# Mutating a minibinder against a DUF1566 protein

The target was a DUF1566 domain-containing protein from Pseudomonadota.

Target sequence: MQQIRIPPLAEGEIYLCGLVNATGDVTHTILLPAEAEKRLSWPDAMEWAKSLNADLPTRAELVIAFEQHRSQFKEAAYWSNTPDADPEYAGWAWYQIFYDGKNDTSRGYELRARAVRRLTI

Starting binder: MTLYERSYERHRRAVREEVFAEATARGEEEPLTFASFERRARELMREGRPQFLRRYEAEARRAQ

Backbone model:
Amino acid sequence: MQQIRIPPLAEGEIYLCGLVNATGDVTHTILLPAEAEKRLSWPDAMEWAKSLNADLPTRAELVIAFEQHRSQFKEAAYWSNTPDADPEYAGWAWYQIFYDGKNDTSRGYELRARAVRRLTI
Amino acid sequence: MTLYERSYERHRRAVREEVFAEATARGEEEPLTFASFERRARELMREGRPQFLRRYEAEARRAQ
């Protein structure tokens, strides 16, 4: 039996999830302690995460965060890095509400942001 | 997705953007987590239904 090891975590980091792709690669996603000071537009939230050499969580990662790490987030809506797939809604992005677990897409909102880093082994 | 469903989705998204803007203008710290958001969205969907239907019917005629 092969064991999957969680990578070392820095102070304040929280292991969010490990996702395995079809070829067996594991991507570990680690939640950083940082949160943006205020609600941001999606482009600004993406740039904020990039300024930390990090990323916003994917849509899938935020669903996992709501189900398994809800207490690490404010009861508010948080941006993902995932654009709306519908070409008619270019510039729209998915967000996750940590009050009730609903998600949807928007372009005109200013929402909260948390950052993650990823390691693929 | 049918033509009706796409037209309805545009209406739904526009209404929700408007409600968010209203809440932001009032200074709501977390617009999307207030019960009044959903109540207001339902109200605007109801009020705007005649205009929505006229837009949909025009779109449907052009698609024939």

All structures and binding outcomes here were computed, not measured.

## Trial 1: F20I and E30Y

With F20I and E30Y, the modelled interface deteriorated sharply. Binder F20, in the first helix, had rested against target Y109 and L111, while loop residue E30 had touched target A76 and formed a salt bridge with R112. The variant could not be placed reliably, and either the lost ring or the lost charge might have been responsible.

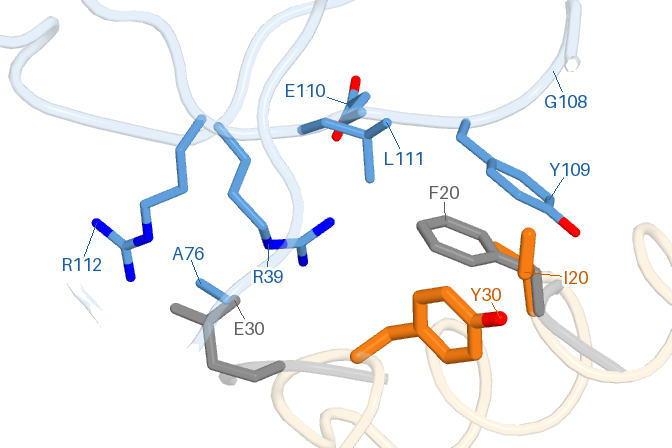
F20I and E30Y overlaid on the earlier pose near target Y109, L111 and R112, with old side chains gray, new ones orange and target residues blue. Only one of the repeated predictions is pictured each time, with dashes for its possible hydrogen bonds; only those that persist from model to model count as bonds in the text.

## Trial 2: R49W

R49W performed about the same as the running best in silico and was not kept. Neither side chain made lasting target contact from this position in the binder's second helix, which probably explained the indifference.

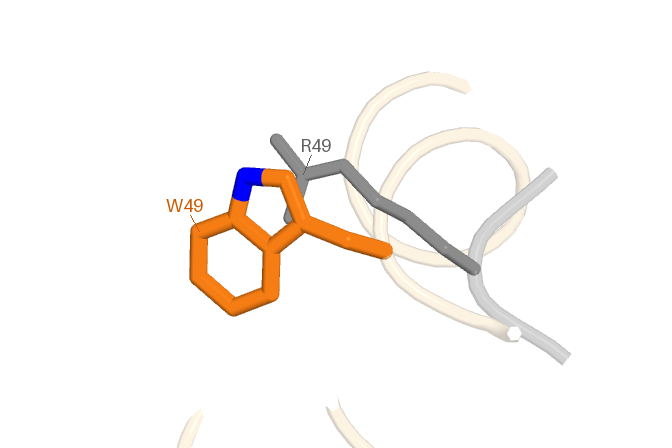
R49W, with no target residue near enough to draw.

## Trial 3: R10V

R10V underperformed badly in silico. In the binder's first helix, R10 had formed a salt bridge with target E88. Valine is short and uncharged, and the binding mode became uncertain, suggesting that this charge pair helped anchor the helix.

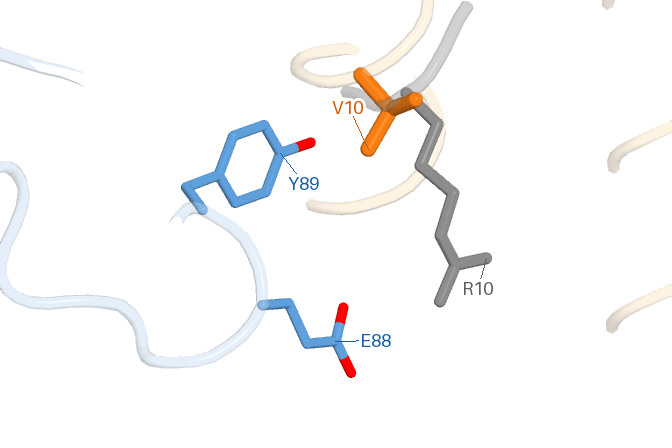
R10V beside target E88 and Y89.

## Trial 4: R10E and L32Y

Combining R10E with L32Y made the modelled interface deteriorate severely, leaving no dependable pose. R10E put a like charge where the binder had paired with target E88. L32Y enlarged a loop residue that had nestled among target A77, Y95 and Y109. Repulsion and crowding were both plausible causes.

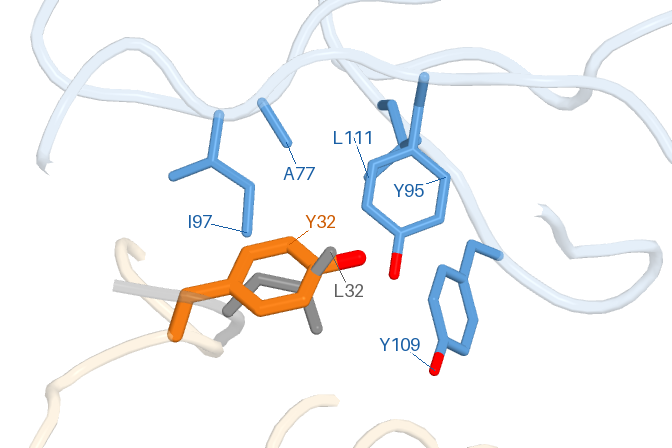
L32Y overlaid on the earlier pose among target A77, Y95 and Y109.

## Trial 5: E17H

The E17H variant greatly underperformed the running best in silico. From the first helix, binder E17 had lain against target W92 and Y109 and hydrogen-bonded to S106 and the G108 backbone. Histidine probably could not reproduce the carboxylate's reach and acceptor geometry, and no convincing complex emerged.

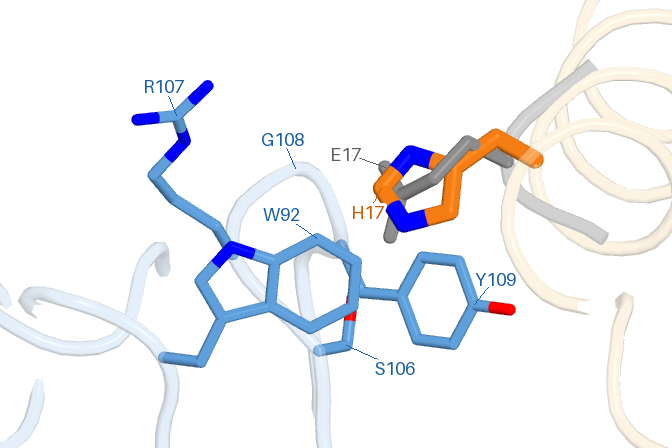
E17H near target W92, S106, G108 and Y109.

## Trial 6: L32P

After L32P, the modelled interface deteriorated drastically, and the binder's placement was unresolved. Proline is nonpolar, but it restricts the backbone and reaches less far than leucine. It probably could not fill the space between target A77, Y95 and Y109.

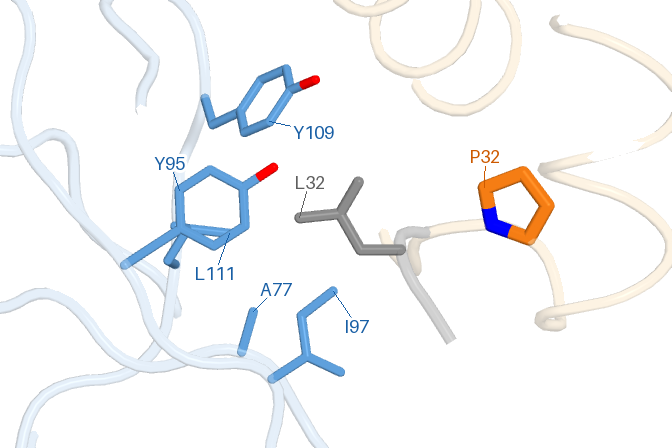
L32P overlaid on the earlier pose near target A77, Y95 and Y109.

## Trial 7: R13H, E29P and E30H

Together, R13H, E29P and E30H underperformed by a wide margin in silico. In the first helix, binder R13 had paired with target D84, lain against Y89 and W92, and hydrogen-bonded to T105. Binder E29 and E30 had both paired with target R112, and the E29 backbone had hydrogen-bonded to R39. With several charges removed at once, the poorly defined pose could not be traced to one mutation.

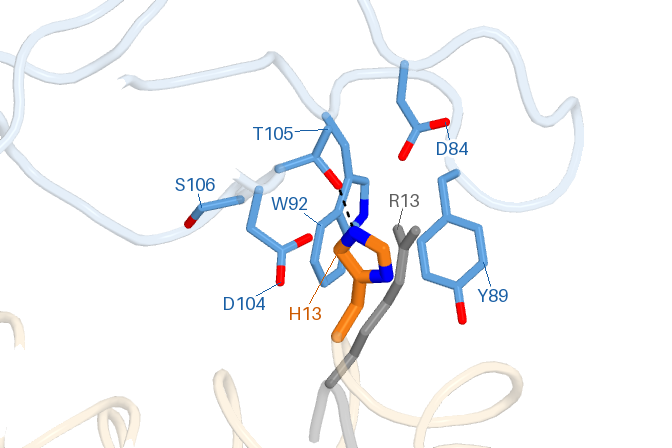
R13H near target D84, Y89, W92 and T105.

## Trial 8: R6K, R13E and F20L

R6K, R13E and F20L brought a steep deterioration of the modelled interface, with no trustworthy pose. Binder R6, in the first helix, had formed salt bridges with target D86 and E88, and lysine at least retained its charge. R13E reversed the charge facing target D84, while F20L removed the ring beside target Y109 and L111. The reversal was a likely contributor, though it was not isolated.

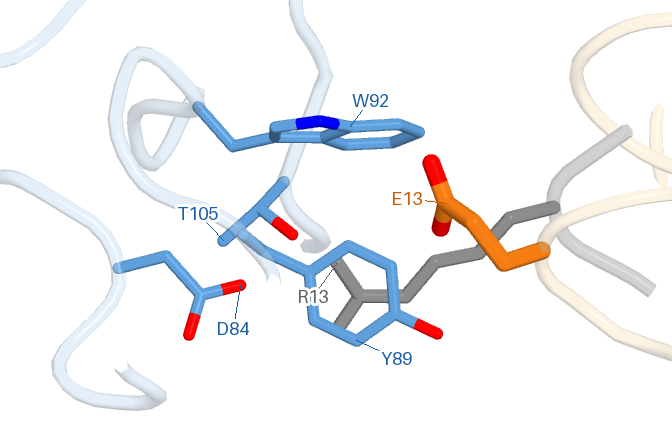
R13E overlaid on the earlier pose near target D84, Y89, W92 and T105.

## Trial 9: P31W

P31W heavily underperformed in silico. Binder P31 had leaned against target R39, and the tryptophan variant found no reliable position on the target. That contact hardly explained so large an effect, so proline may also have shaped the loop for its neighbours.

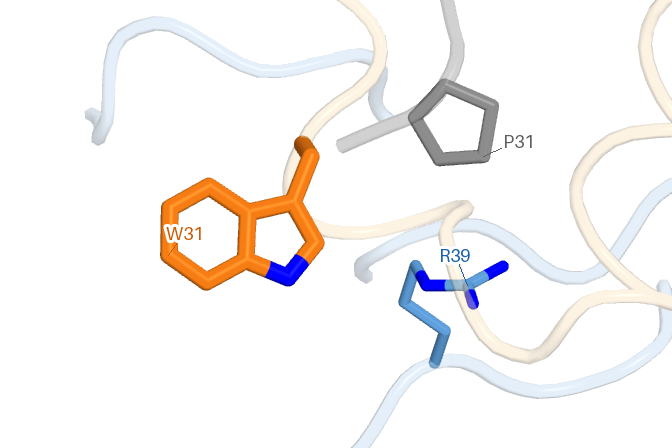
P31W overlaid on the earlier pose beside target R39.

## Trial 10: E9L and E30Q

The modelled interface deteriorated greatly with E9L and E30Q, and the pose became doubtful. Binder E9, in the first helix, had only grazed target Y89. E30Q preserved size but removed the charge paired with target R112, making it the likelier, though unproven, cause.

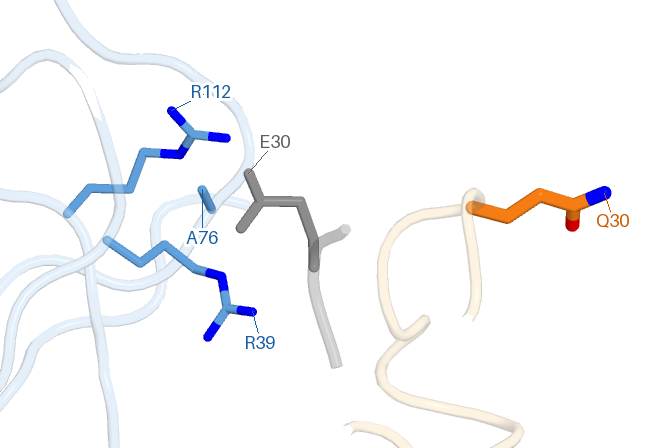
E30Q overlaid on the earlier pose near target R39, A76 and R112.

## Trial 11: E30Y

On its own, E30Y underperformed severely in silico, again without a credible pose. Bulky, neutral tyrosine could not form the salt bridge with target R112, supporting a preference for an acid here. This mutation alone could account for trial 1, leaving the effect of F20I unknown.

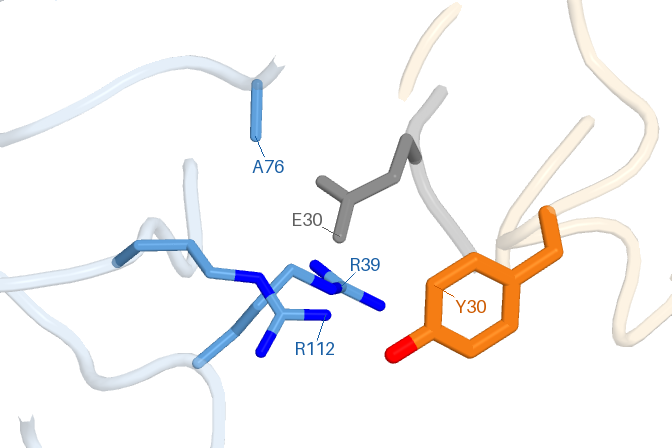
E30Y overlaid on the earlier pose near target R39, A76 and R112.

## Trial 12: L32E

L32E caused a large deterioration of the modelled interface, and the binder's position became uncertain. It introduced a charge where leucine had met target A77, Y95 and Y109. Burying a carboxylate against such a largely nonpolar patch was probably costly.

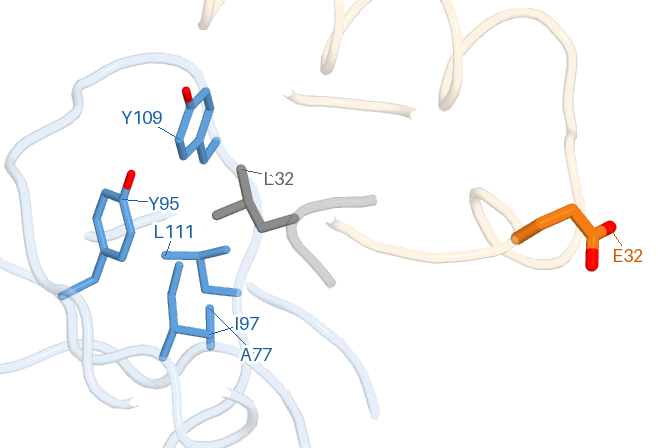
L32E overlaid on the earlier pose among target A77, Y95 and Y109.

## Trial 13: T33V

T33V outperformed the starting design in silico and became the running best. In the binder's loop, T33 had touched target A76 and Y99, whereas V33 made steady contact only with Y99 in this model. No new contact explained the gain, but exchanging a hydroxyl for a methyl may have suited the aromatic neighbour.

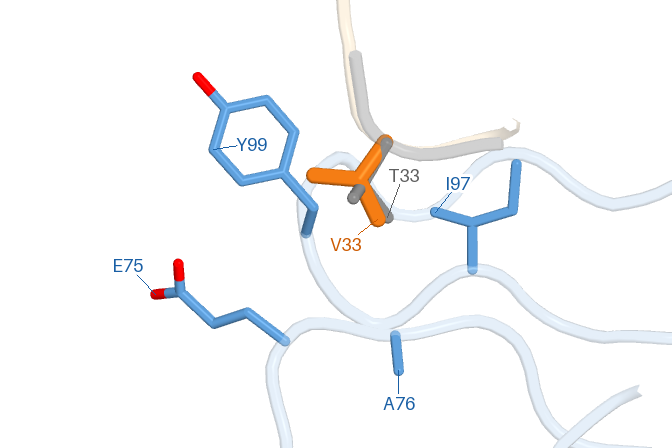
T33V near target A76, I97 and Y99.

## Trial 14: E30D and E57R

Adding E30D and E57R improved the modelled interface, and both joined T33V in the running best. Binder D30 kept the contact with target A76 and the salt bridge with R112, using a shorter side chain. Position 57, in the second helix, had no persistent target contact before or after. The unchanged contacts did not reveal which mutation helped.

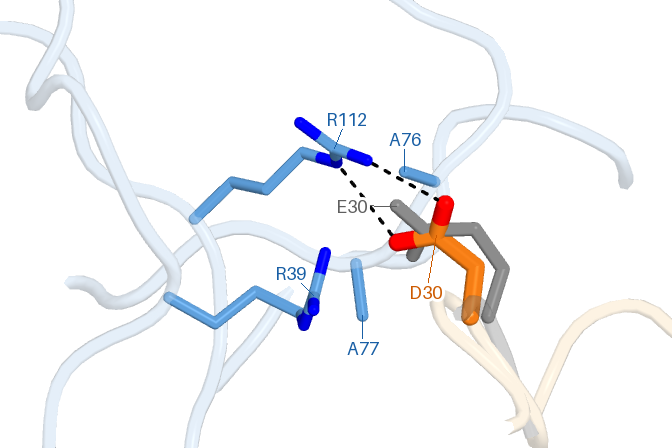
E30D near target R39, A76 and R112.

## Trial 15: F20Y, A41V and G48N

The variant with F20Y, A41V and G48N outperformed the running best in silico, and all three were carried forward. Binder Y20 retained the ring contacts with target Y109 and L111 and gained hydrogen bonds to R39 and the E110 backbone. Positions 41 and 48, in the second helix, remained without steady target contacts. The new hydroxyl offered the simplest explanation, although F20Y was not tested alone.

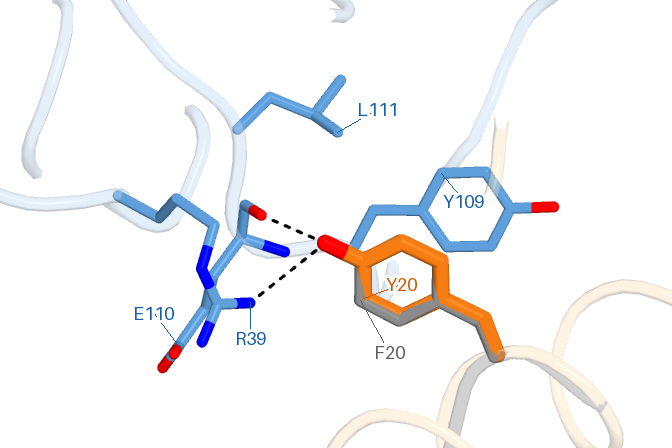
F20Y among target R39, Y109, E110 and L111.

## Trial 16: R12E and R13T

With R12E and R13T, the modelled interface deteriorated dramatically, and no pose could be trusted. R12E placed an acid where the binder's first helix had formed a salt bridge with target D104. R13T removed the charge facing target D84 and the long side chain beside Y89 and W92. Either could have unsettled the helix.

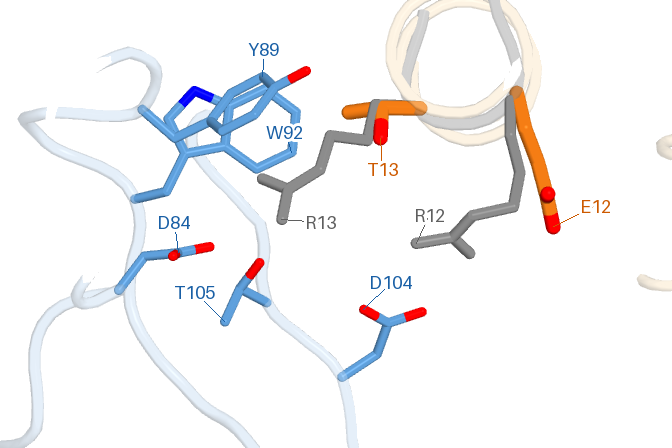
R12E and R13T overlaid on the earlier pose near target D84, W92 and D104.

## Trial 17: Y20L and L32W

Y20L with L32W substantially underperformed the running best in silico. Binder L20 still touched target Y109 but lost L111 and both hydrogen bonds. W32 merely brushed target A77, giving up leucine's contacts with Y95 and Y109.

Elsewhere, binder R16 gained a hydrogen bond to target Y95, but binder E17 lost its bond to the target G108 backbone. Binder V33 also lost target A76 and Y99, both of which it touched in the running best. An oversized tryptophan may have displaced the loop, though the two mutations' effects could not be separated.

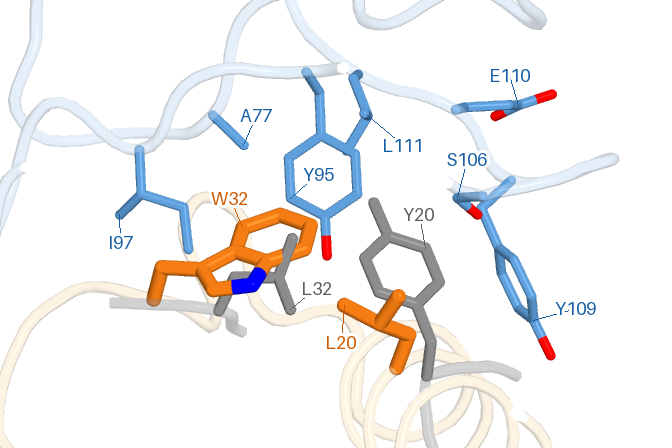
Y20L and L32W near target A77, Y95, Y109 and L111.

## The final design

The overall best came from trial 15 and carried F20Y, E30D, T33V, A41V, G48N and E57R. It far outperformed the starting design in silico, with a confidently predicted interface.

Final binder: MTLYERSYERHRRAVREEVYAEATARGEEDPLVFASFERRVRELMRENRPQFLRRYRAEARRAQ

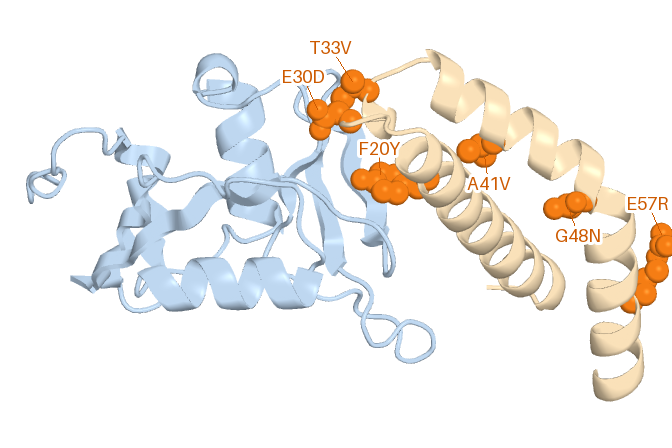
The final complex, with the target pale blue, the binder pale orange and the mutated side chains as orange spheres.

## What this target wants from a binder

The predictions favored an interface carried by the binder's first helix and the following loop. Along the helix, arginines met the target's acids: R6 with D86 and E88, R10 with E88, R13 with D84, and R12 and R16 with D104. Of these, only R10 was tested alone. Binder position 17 favored glutamate, reaching target S106 and the G108 backbone. The best designs had an aromatic ring at binder position 20, ultimately tyrosine, against target Y109 and L111.

In the loop, the models favored acids at binder positions 29 and 30 facing target R112, with clearer evidence for 30. They also preferred proline at 31, leucine at 32 against target Y95 and Y109, and valine at 33 beside target Y99.

The changes to avoid, judging from these predictions, were removing or reversing the paired charges, putting histidine at 17, and crowding position 31. Designs with proline, an acid or a large aromatic at 32 also fared poorly. The second helix tolerated the substitutions tried, but none of them made steady contact with the target.